The target is a PqqD family protein from Hyphomicrobiales, possibly just one domain of it, and the binder is a nanobody of 119 residues. Nothing here is measured in a lab: every structure and every effect is a computer prediction.

Target sequence: MDSISEDACFEPVSNLEVSEVPDGFVIYDEPNGKVHYLNPTAAIIYSLCNGKKTVADIQSFIRSAYETDEKTELDGFFQELSDANLIVKRK

Starting design: QVKLEESGGGLVQAGRSLRLSCAASEHTFSSLSMGWFRQAPGKERESVAVIETLDGSTSYADSVKGRFTISRDNAKKTLYLQMNSLKPEDTAVYYCAAKGVINGLWSSWGQGTQVTVSS

Here is the predicted structure of the unmutated complex.
């Protein structure tokens, strides 16, 4: 995935088992025999990827929550989750 | 494609300064944390400085506090390490690294740049 459009919407990859833990999520990808630990930031982003919120919507939420500089780009978080096969682009 | 590339290393006299640069790919520069590590011959690689992407907070190894400064240039996708008052003990290969949000791992590493500090 070479670039992340701000208009893109992501949704969770199906057939994953998600367990909430004190400092994030544990995601079981049983078909592929993998377990992923998402820290609190990744867990928030993953939870917001509902197929309806755009990347821009989620970035705006994160910037407000962390008081992030507007010049700081946040698309790497989506790229990481997508590369791990945890979210998929709906459009 | 090279995700992280260090430059700016070299031979420098003790007491002088050097600035390291790390050019990063767009997605790698947007990692949760970016940092500088170093490894001297025969020693374990150690964390030198870390900057958090979301709030800009920084942390430093005790041995470099007050002398080294980590910073980001978002427009250039470049991480910097300003190294002042260099000591022979700072001699090492310096690595740029990026930490993701999954599994808490420093998963992206540059090839390193040598810094040699002479007396």
């Amino acid at each position: 995935m070479d670039s992340i459009s701000e208009d893109a919407c992501f949704e969770p990859v199906s057939n994953l088992e998600v367990s909430e833990v004190p400092d994030g999520f544990v995601i079981y990808d049983e078909p592929n025999g993998k377990v992923h630990y998402l820290n609190p930031t990744a867990a928030i982003i993953y939870s917001l990827c509902n197929g309806k919120k755009t990347v821009a919507d989620i970035q705006s939420f994160i910037r407000s929550a962390y008081e992030t500089d507007e010049k700081t780009e946040l698309d790497g978080f989506f790229q990481e989750l997508s590369d791990a096969n945890l979210i998929v682009k709906r459009k | 494609q090279v995700k992280l590339e260090e430059s700016g290393g070299g031979l420098v006299q003790a007491g002088r300064s050097l600035r390291l640069s790390c050019a990063a790919s767009e997605h790698t520069f947007s990692s949760l944390s970016m940092g500088w590590f170093r490894q001297a011959p025969g020693k374990e690689r150690e964390s030198v400085a870390v900057i958090e992407t979301l709030d800009g907070s920084t942390s430093y190894a005790d041995s470099v506090k007050g002398r080294f400064t980590i910073s980001r240039d978002n427009a250039k996708k470049t991480l910097y390490l300003q190294m002042n008052s260099l000591k022979p003990e700072d001699t090492a290969v310096y690595y740029c690294a990026a930490k993701g949000v999954i599994n808490g791992l420093w998963s992206s590493w540059g090839q390193g740049t040598q810094v040699t500090v002479s007396s």

Residues are numbered sequentially along each chain, without an antibody numbering scheme. In the starting model, the binder's CDR3 pairs backbone to backbone with the target's strand at Y37 and the loop residue N39, and leans on the helix carrying E80 and L81. CDR2 rests on the target's Y66 and F77, while CDR1 lies along the acidic stretch around E73 and D75. Each mutant is compared with the parent, meaning the best design so far.

The binder's H27, in CDR1, hydrogen bonds to the target's D75 and Q79. Its L54, in CDR2, lies against the target's Y66 and F77, with a backbone hydrogen bond to T68. How do H27D and L54A together affect recognition of the target?

Predicted recognition suffers badly, and the model cannot place the mutant reliably. Aspartate may be repelled by the target's D75, and alanine may leave the aromatic patch uncovered, but the two effects cannot be separated.

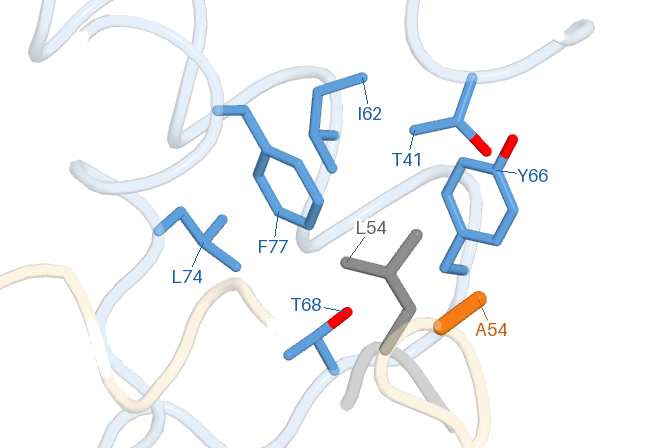
L54A on the parent's pose near the target's Y66, T68 and F77, with the old side chain gray, the new one orange and target residues blue. Only one of the repeated predictions is pictured each time, with dashes for its possible hydrogen bonds; a bond that most other predictions lack is treated as absent in the text.

Close to H27, the binder's S30 touches the target's L74 and hydrogen bonds to D75 and the backbone of E73. If H27F and S30N were the only differences from the parent, would binding remain the same?

No, it is predicted to fall sharply, with no dependable pose. Phenylalanine cannot make histidine's hydrogen bonds, which may matter, though this mutant cannot tell us which mutation is responsible.

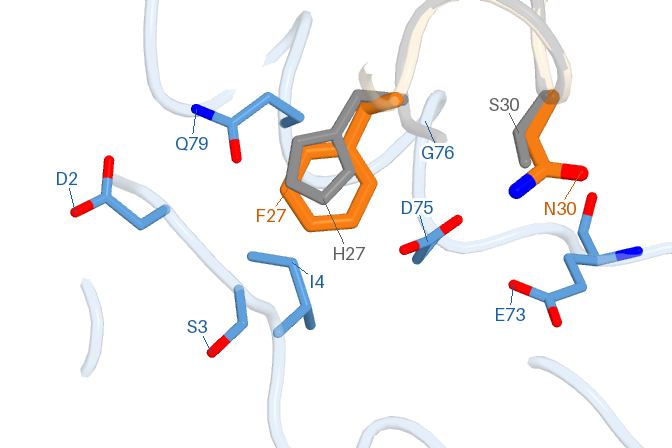
H27F and S30N on the parent's pose, beside the target's E73, D75 and Q79.

In CDR3, the binder's G100 only grazes the target's E80. Would G100N help or hurt the interaction?

It hurts the predicted interaction greatly, leaving the binder's placement uncertain. Glycine takes little room and allows unusual backbone angles, and the loop may need either property.

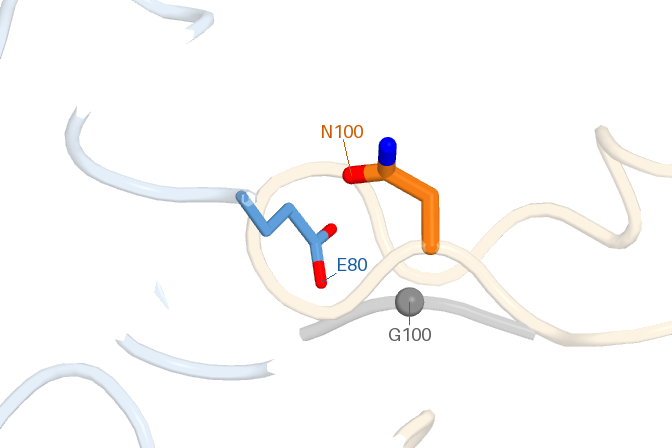
G100N on the parent's pose, next to the target's E80.

The binder's V101 touches the target's N39, A42 and F77, and its backbone bonds to N39 and E80. Its neighbour I102 sits against the target's H36, E80 and L81, also bonding to E80 through its backbone. What do V101L and I102V do to recognition?

Predicted recognition improves, and this mutant becomes the parent. L101 reaches the target's A42, I45, F77 and L81, keeping the bond to E80 but losing the one to N39. V102 gives up its bond to E80 and settles against H36, L38, A84 and L86. In CDR1, L32 gains the target's T41, while H27 loses its hydrogen bond to Q79 and S30 its bond to D75. A better fit between hydrophobic surfaces probably outweighs these losses, although neither mutation can take the credit alone.

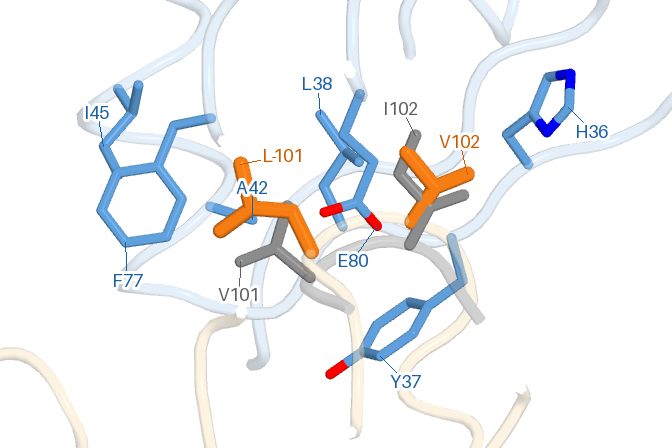
V101L and I102V among the target's H36, L38, A42, I45, F77 and E80.

In this parent, the binder's L54 touches the target's I62 as well as Y66 and F77. If L54T were the only change, would binding hold steady?

No, the model expects a steep drop and finds no convincing pose. Threonine is shorter, partly polar and branched near the backbone, so it probably fits this greasy patch poorly.

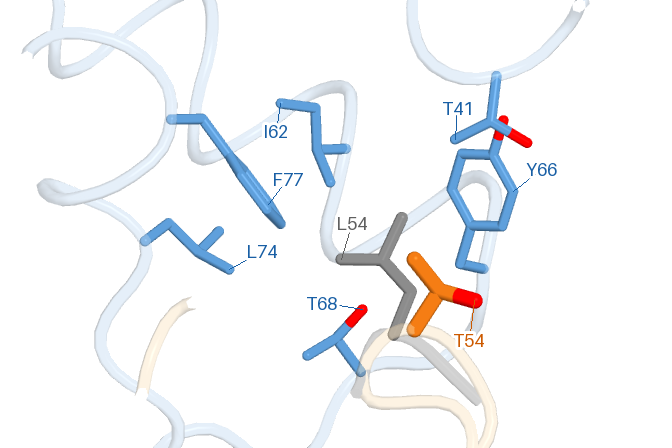
L54T on the parent's pose, facing the target's I62, Y66 and F77.

The binder's N103, in CDR3, hydrogen bonds to the backbone of the target's Y37, partly through its own backbone. Would N103D help or hurt?

It helps in the prediction and is carried forward. D103 keeps the bonds to Y37 and adds one to the target's H36. Aspartate is nearly the same shape as asparagine, so it plausibly preserves the strand pairing while offering histidine a stronger hydrogen bond acceptor.

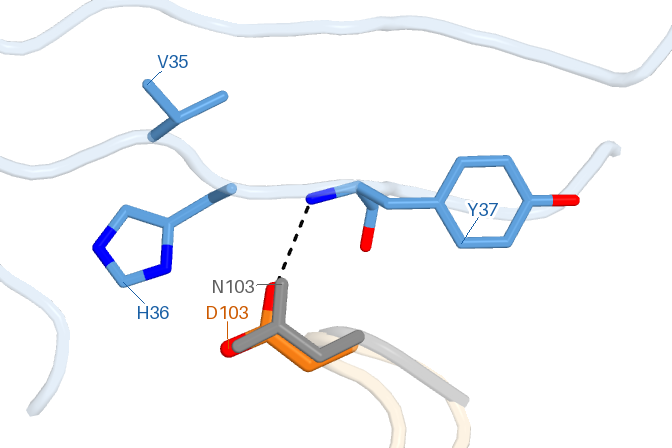
N103D alongside the target's V35, H36 and Y37.

The binder's L54 still covers the target's I62, Y66 and F77, with its backbone bonded to T68. How does L54P affect recognition?

Modelled recognition is far worse, and no trustworthy pose emerges. Proline lacks leucine's reach, stiffens the loop and has no backbone NH to donate, any of which could spoil the fit.

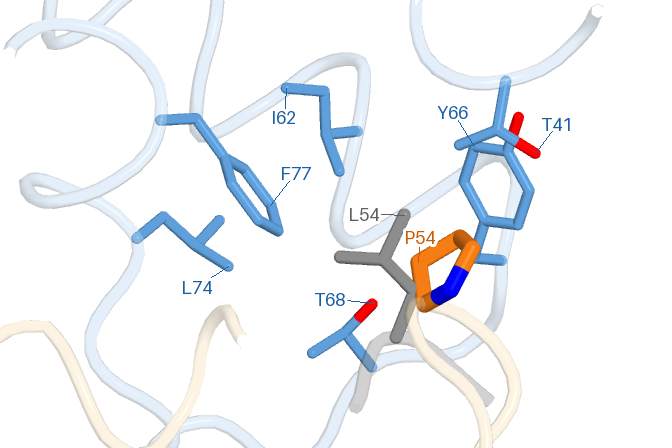
L54P on the parent's pose, near the target's Y66, T68 and F77.

Return to the binder's G100, just brushing the target's E80. With G100Y as the only difference, would binding stay the same?

No, predicted binding falls a long way, and the pose becomes unreliable. As with asparagine, adding a side chain may crowd or reshape the loop just ahead of L101 and V102.

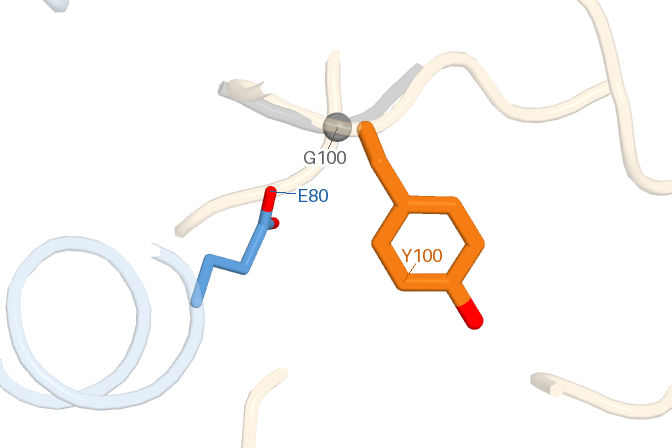
G100Y beside the target's E80.

The binder's V102 nestles among the target's H36, L38, A84 and L86. Would V102F help or hurt the interaction?

It hurts considerably in the model, which no longer settles on a pose. The pocket is mostly hydrophobic, but it is probably too small for an aromatic ring.

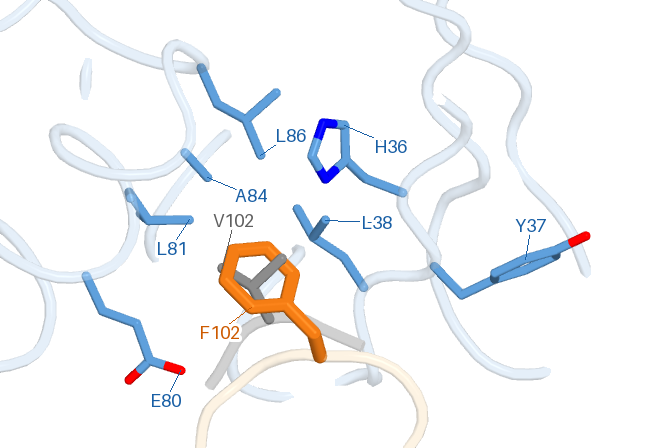
V102F among the target's H36, L38, L81, A84 and L86.

Back in CDR1, the binder's S30 now has only its hydrogen bond to the backbone of the target's E73. What does S30N alone do to recognition?

Predicted recognition improves greatly, giving a new parent. N30 rests against E73 without that hydrogen bond. The binder's E26 also comes to lie on E73, and its V102 gains the target's L81, while H27 loses touch with Q79. The binder may be seating itself slightly differently, though these contacts hardly explain so large a gain. The result casts suspicion on H27F in the earlier pair, but that pair had a different parent.

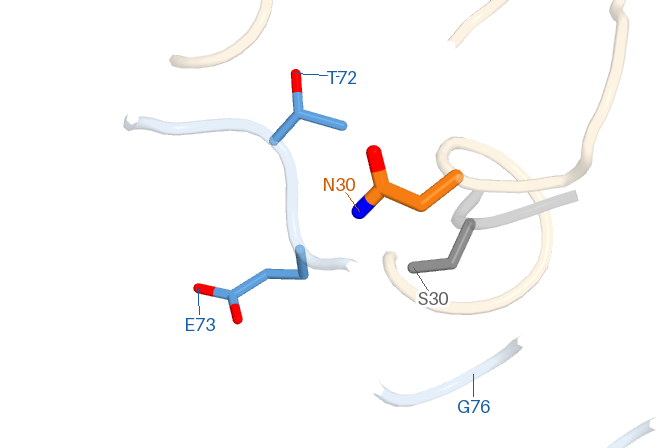
S30N near the target's T72, E73 and G76.

The binder's V102 now touches the target's L81 along with H36, L38, A84 and L86. If V102F were made in this parent, would binding remain the same?

No, it is again predicted to drop steeply, without a credible pose. The same result in two parents supports the idea that the pocket has little spare room.

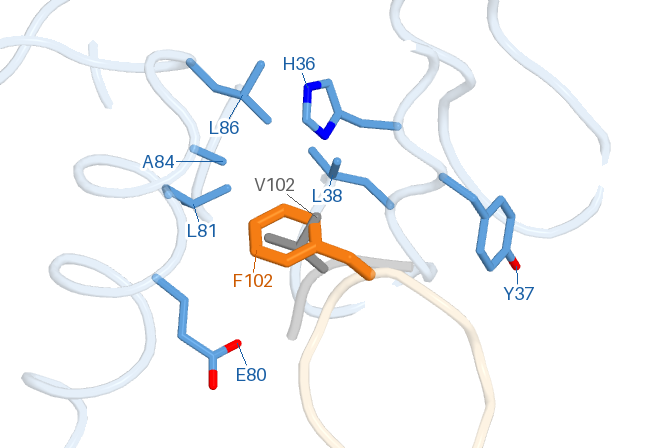
V102F with the target's H36, L38, L81, A84 and L86 around it.

In CDR2, the binder's L54 continues to lie on the target's I62, Y66 and F77. Would L54E help or hurt?

It does heavy damage to the predicted interaction, and the binder's position is unresolved. Burying a carboxylate against these nonpolar side chains would probably cost water contacts that the patch cannot replace.

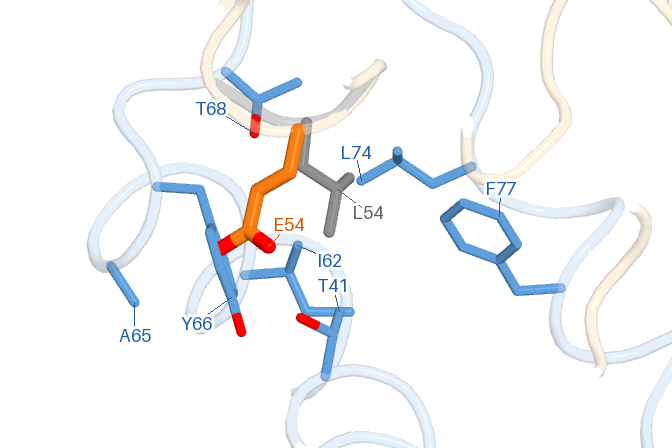
L54E on the parent's pose, facing the target's I62, Y66 and F77.

Take the same leucine, with the same partners and its backbone bond to the target's T68. How does L54I affect recognition?

Recognition suffers greatly in the prediction. Yet I54 still touches I62, Y66 and F77 and keeps the bond to T68, so the contacts do not explain the loss. Isoleucine branches closer to the backbone, which suggests that leucine's exact shape matters as well as its hydrophobicity.

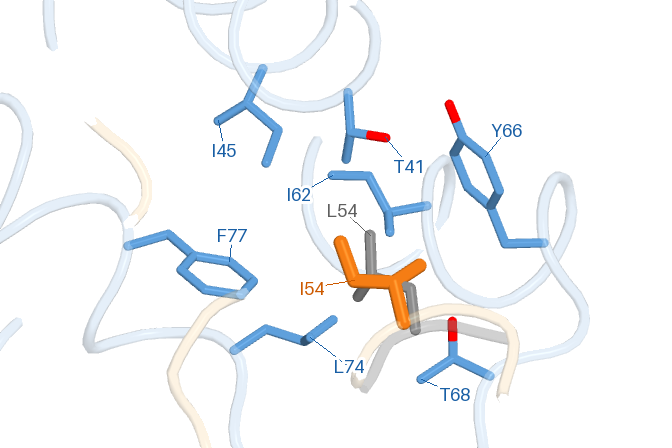
L54I against the target's I62, Y66, T68 and F77.

If L54S replaced the binder's leucine on that patch of target I62, Y66 and F77, would binding be unchanged?

No, computed binding is much weaker, and the model cannot dock the mutant with confidence. Small, polar serine presumably leaves bare the surface that leucine covers.

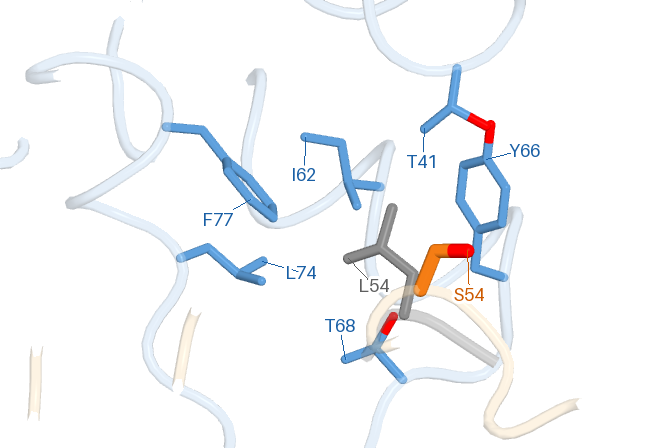
L54S on the parent's pose, near the target's I62, Y66 and F77.

The binder's N30 lies against the target's E73, with D75 nearby. Would N30K help or hurt the interaction?

It hurts severely in the prediction, and no firm pose remains. Opposite charges can attract, but a long, flexible lysine may not fit where the compact asparagine does.

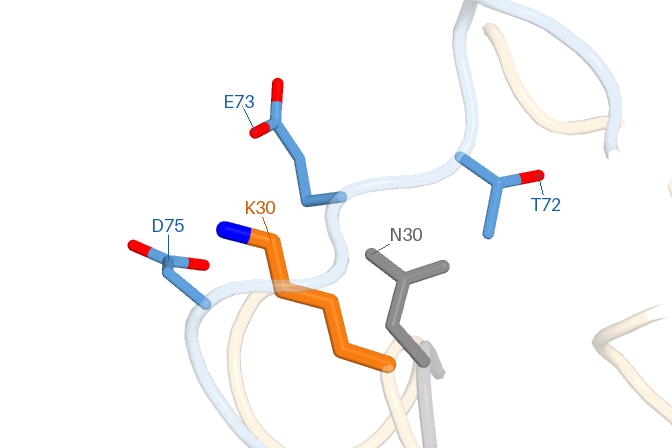
N30K on the parent's pose, beside the target's T72, E73 and D75.

The binder's G100 still makes only glancing contact with the target's acidic E80. What does G100R do to recognition?

Predicted recognition is far poorer. R100 does lie against E80 and forms a salt bridge with it, but the binder's D103 stops pressing on the target's H36. Together with the asparagine and tyrosine mutants, this suggests that the loop needs glycine's small size or flexibility more than it needs an extra contact.

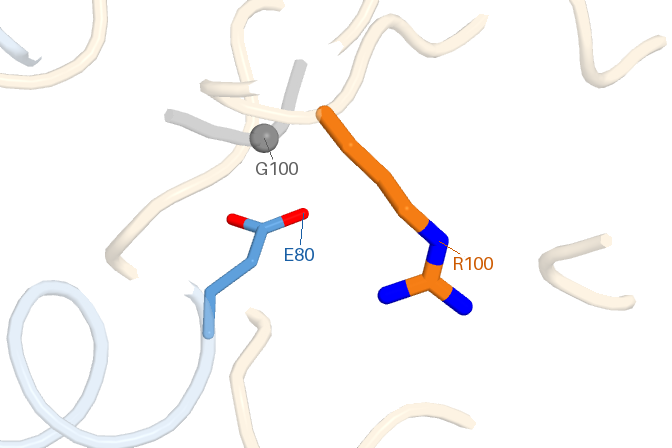
G100R next to the target's E80.

The best design overall carries S30N, V101L, I102V and N103D. It is predicted to bind far better than the starting design, with a confidently modelled interface.

Final design: QVKLEESGGGLVQAGRSLRLSCAASEHTFNSLSMGWFRQAPGKERESVAVIETLDGSTSYADSVKGRFTISRDNAKKTLYLQMNSLKPEDTAVYYCAAKGLVDGLWSSWGQGTQVTVSS

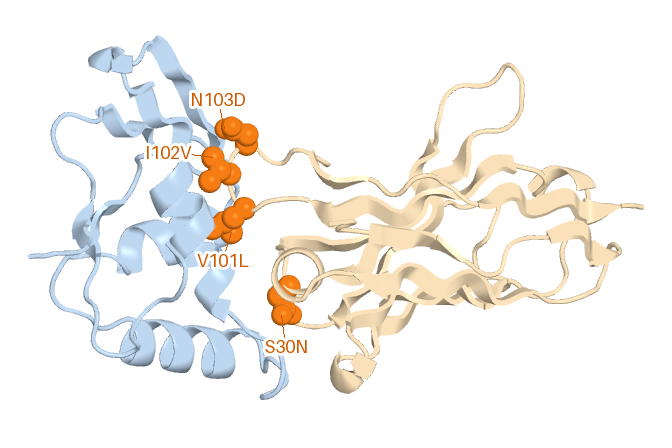
The whole final complex, with the target pale blue, the binder pale orange and the side chains that differ from the start as orange spheres.

What, then, does this target want? The predictions favor a binder that fits its hydrophobic patches closely. In CDR3, that means leucine at 101 against the target's A42, F77 and L81, together with a small valine at 102 in the pocket of H36, L38, L81, A84 and L86, where phenylalanine is best avoided. Aspartate at 103 adds a hydrogen bond to the target's H36 while preserving the backbone pairing with Y37. Position 100 is best left as glycine, even when a replacement offers a salt bridge.

In CDR2, the predictions favor leucine at 54 on the target's I62, Y66 and F77, over smaller, polar or charged residues, proline and even isoleucine. In CDR1, they favor a compact, neutral asparagine at 30 beside the target's E73, over both serine and lysine. The binder's L32 stays on the target's T41 and F77, and its H27 ends up against G76 and E80, though neither is tested alone. Across this interface, side-chain shape appears to be a better guide than simply adding bulk or pairing opposite charges.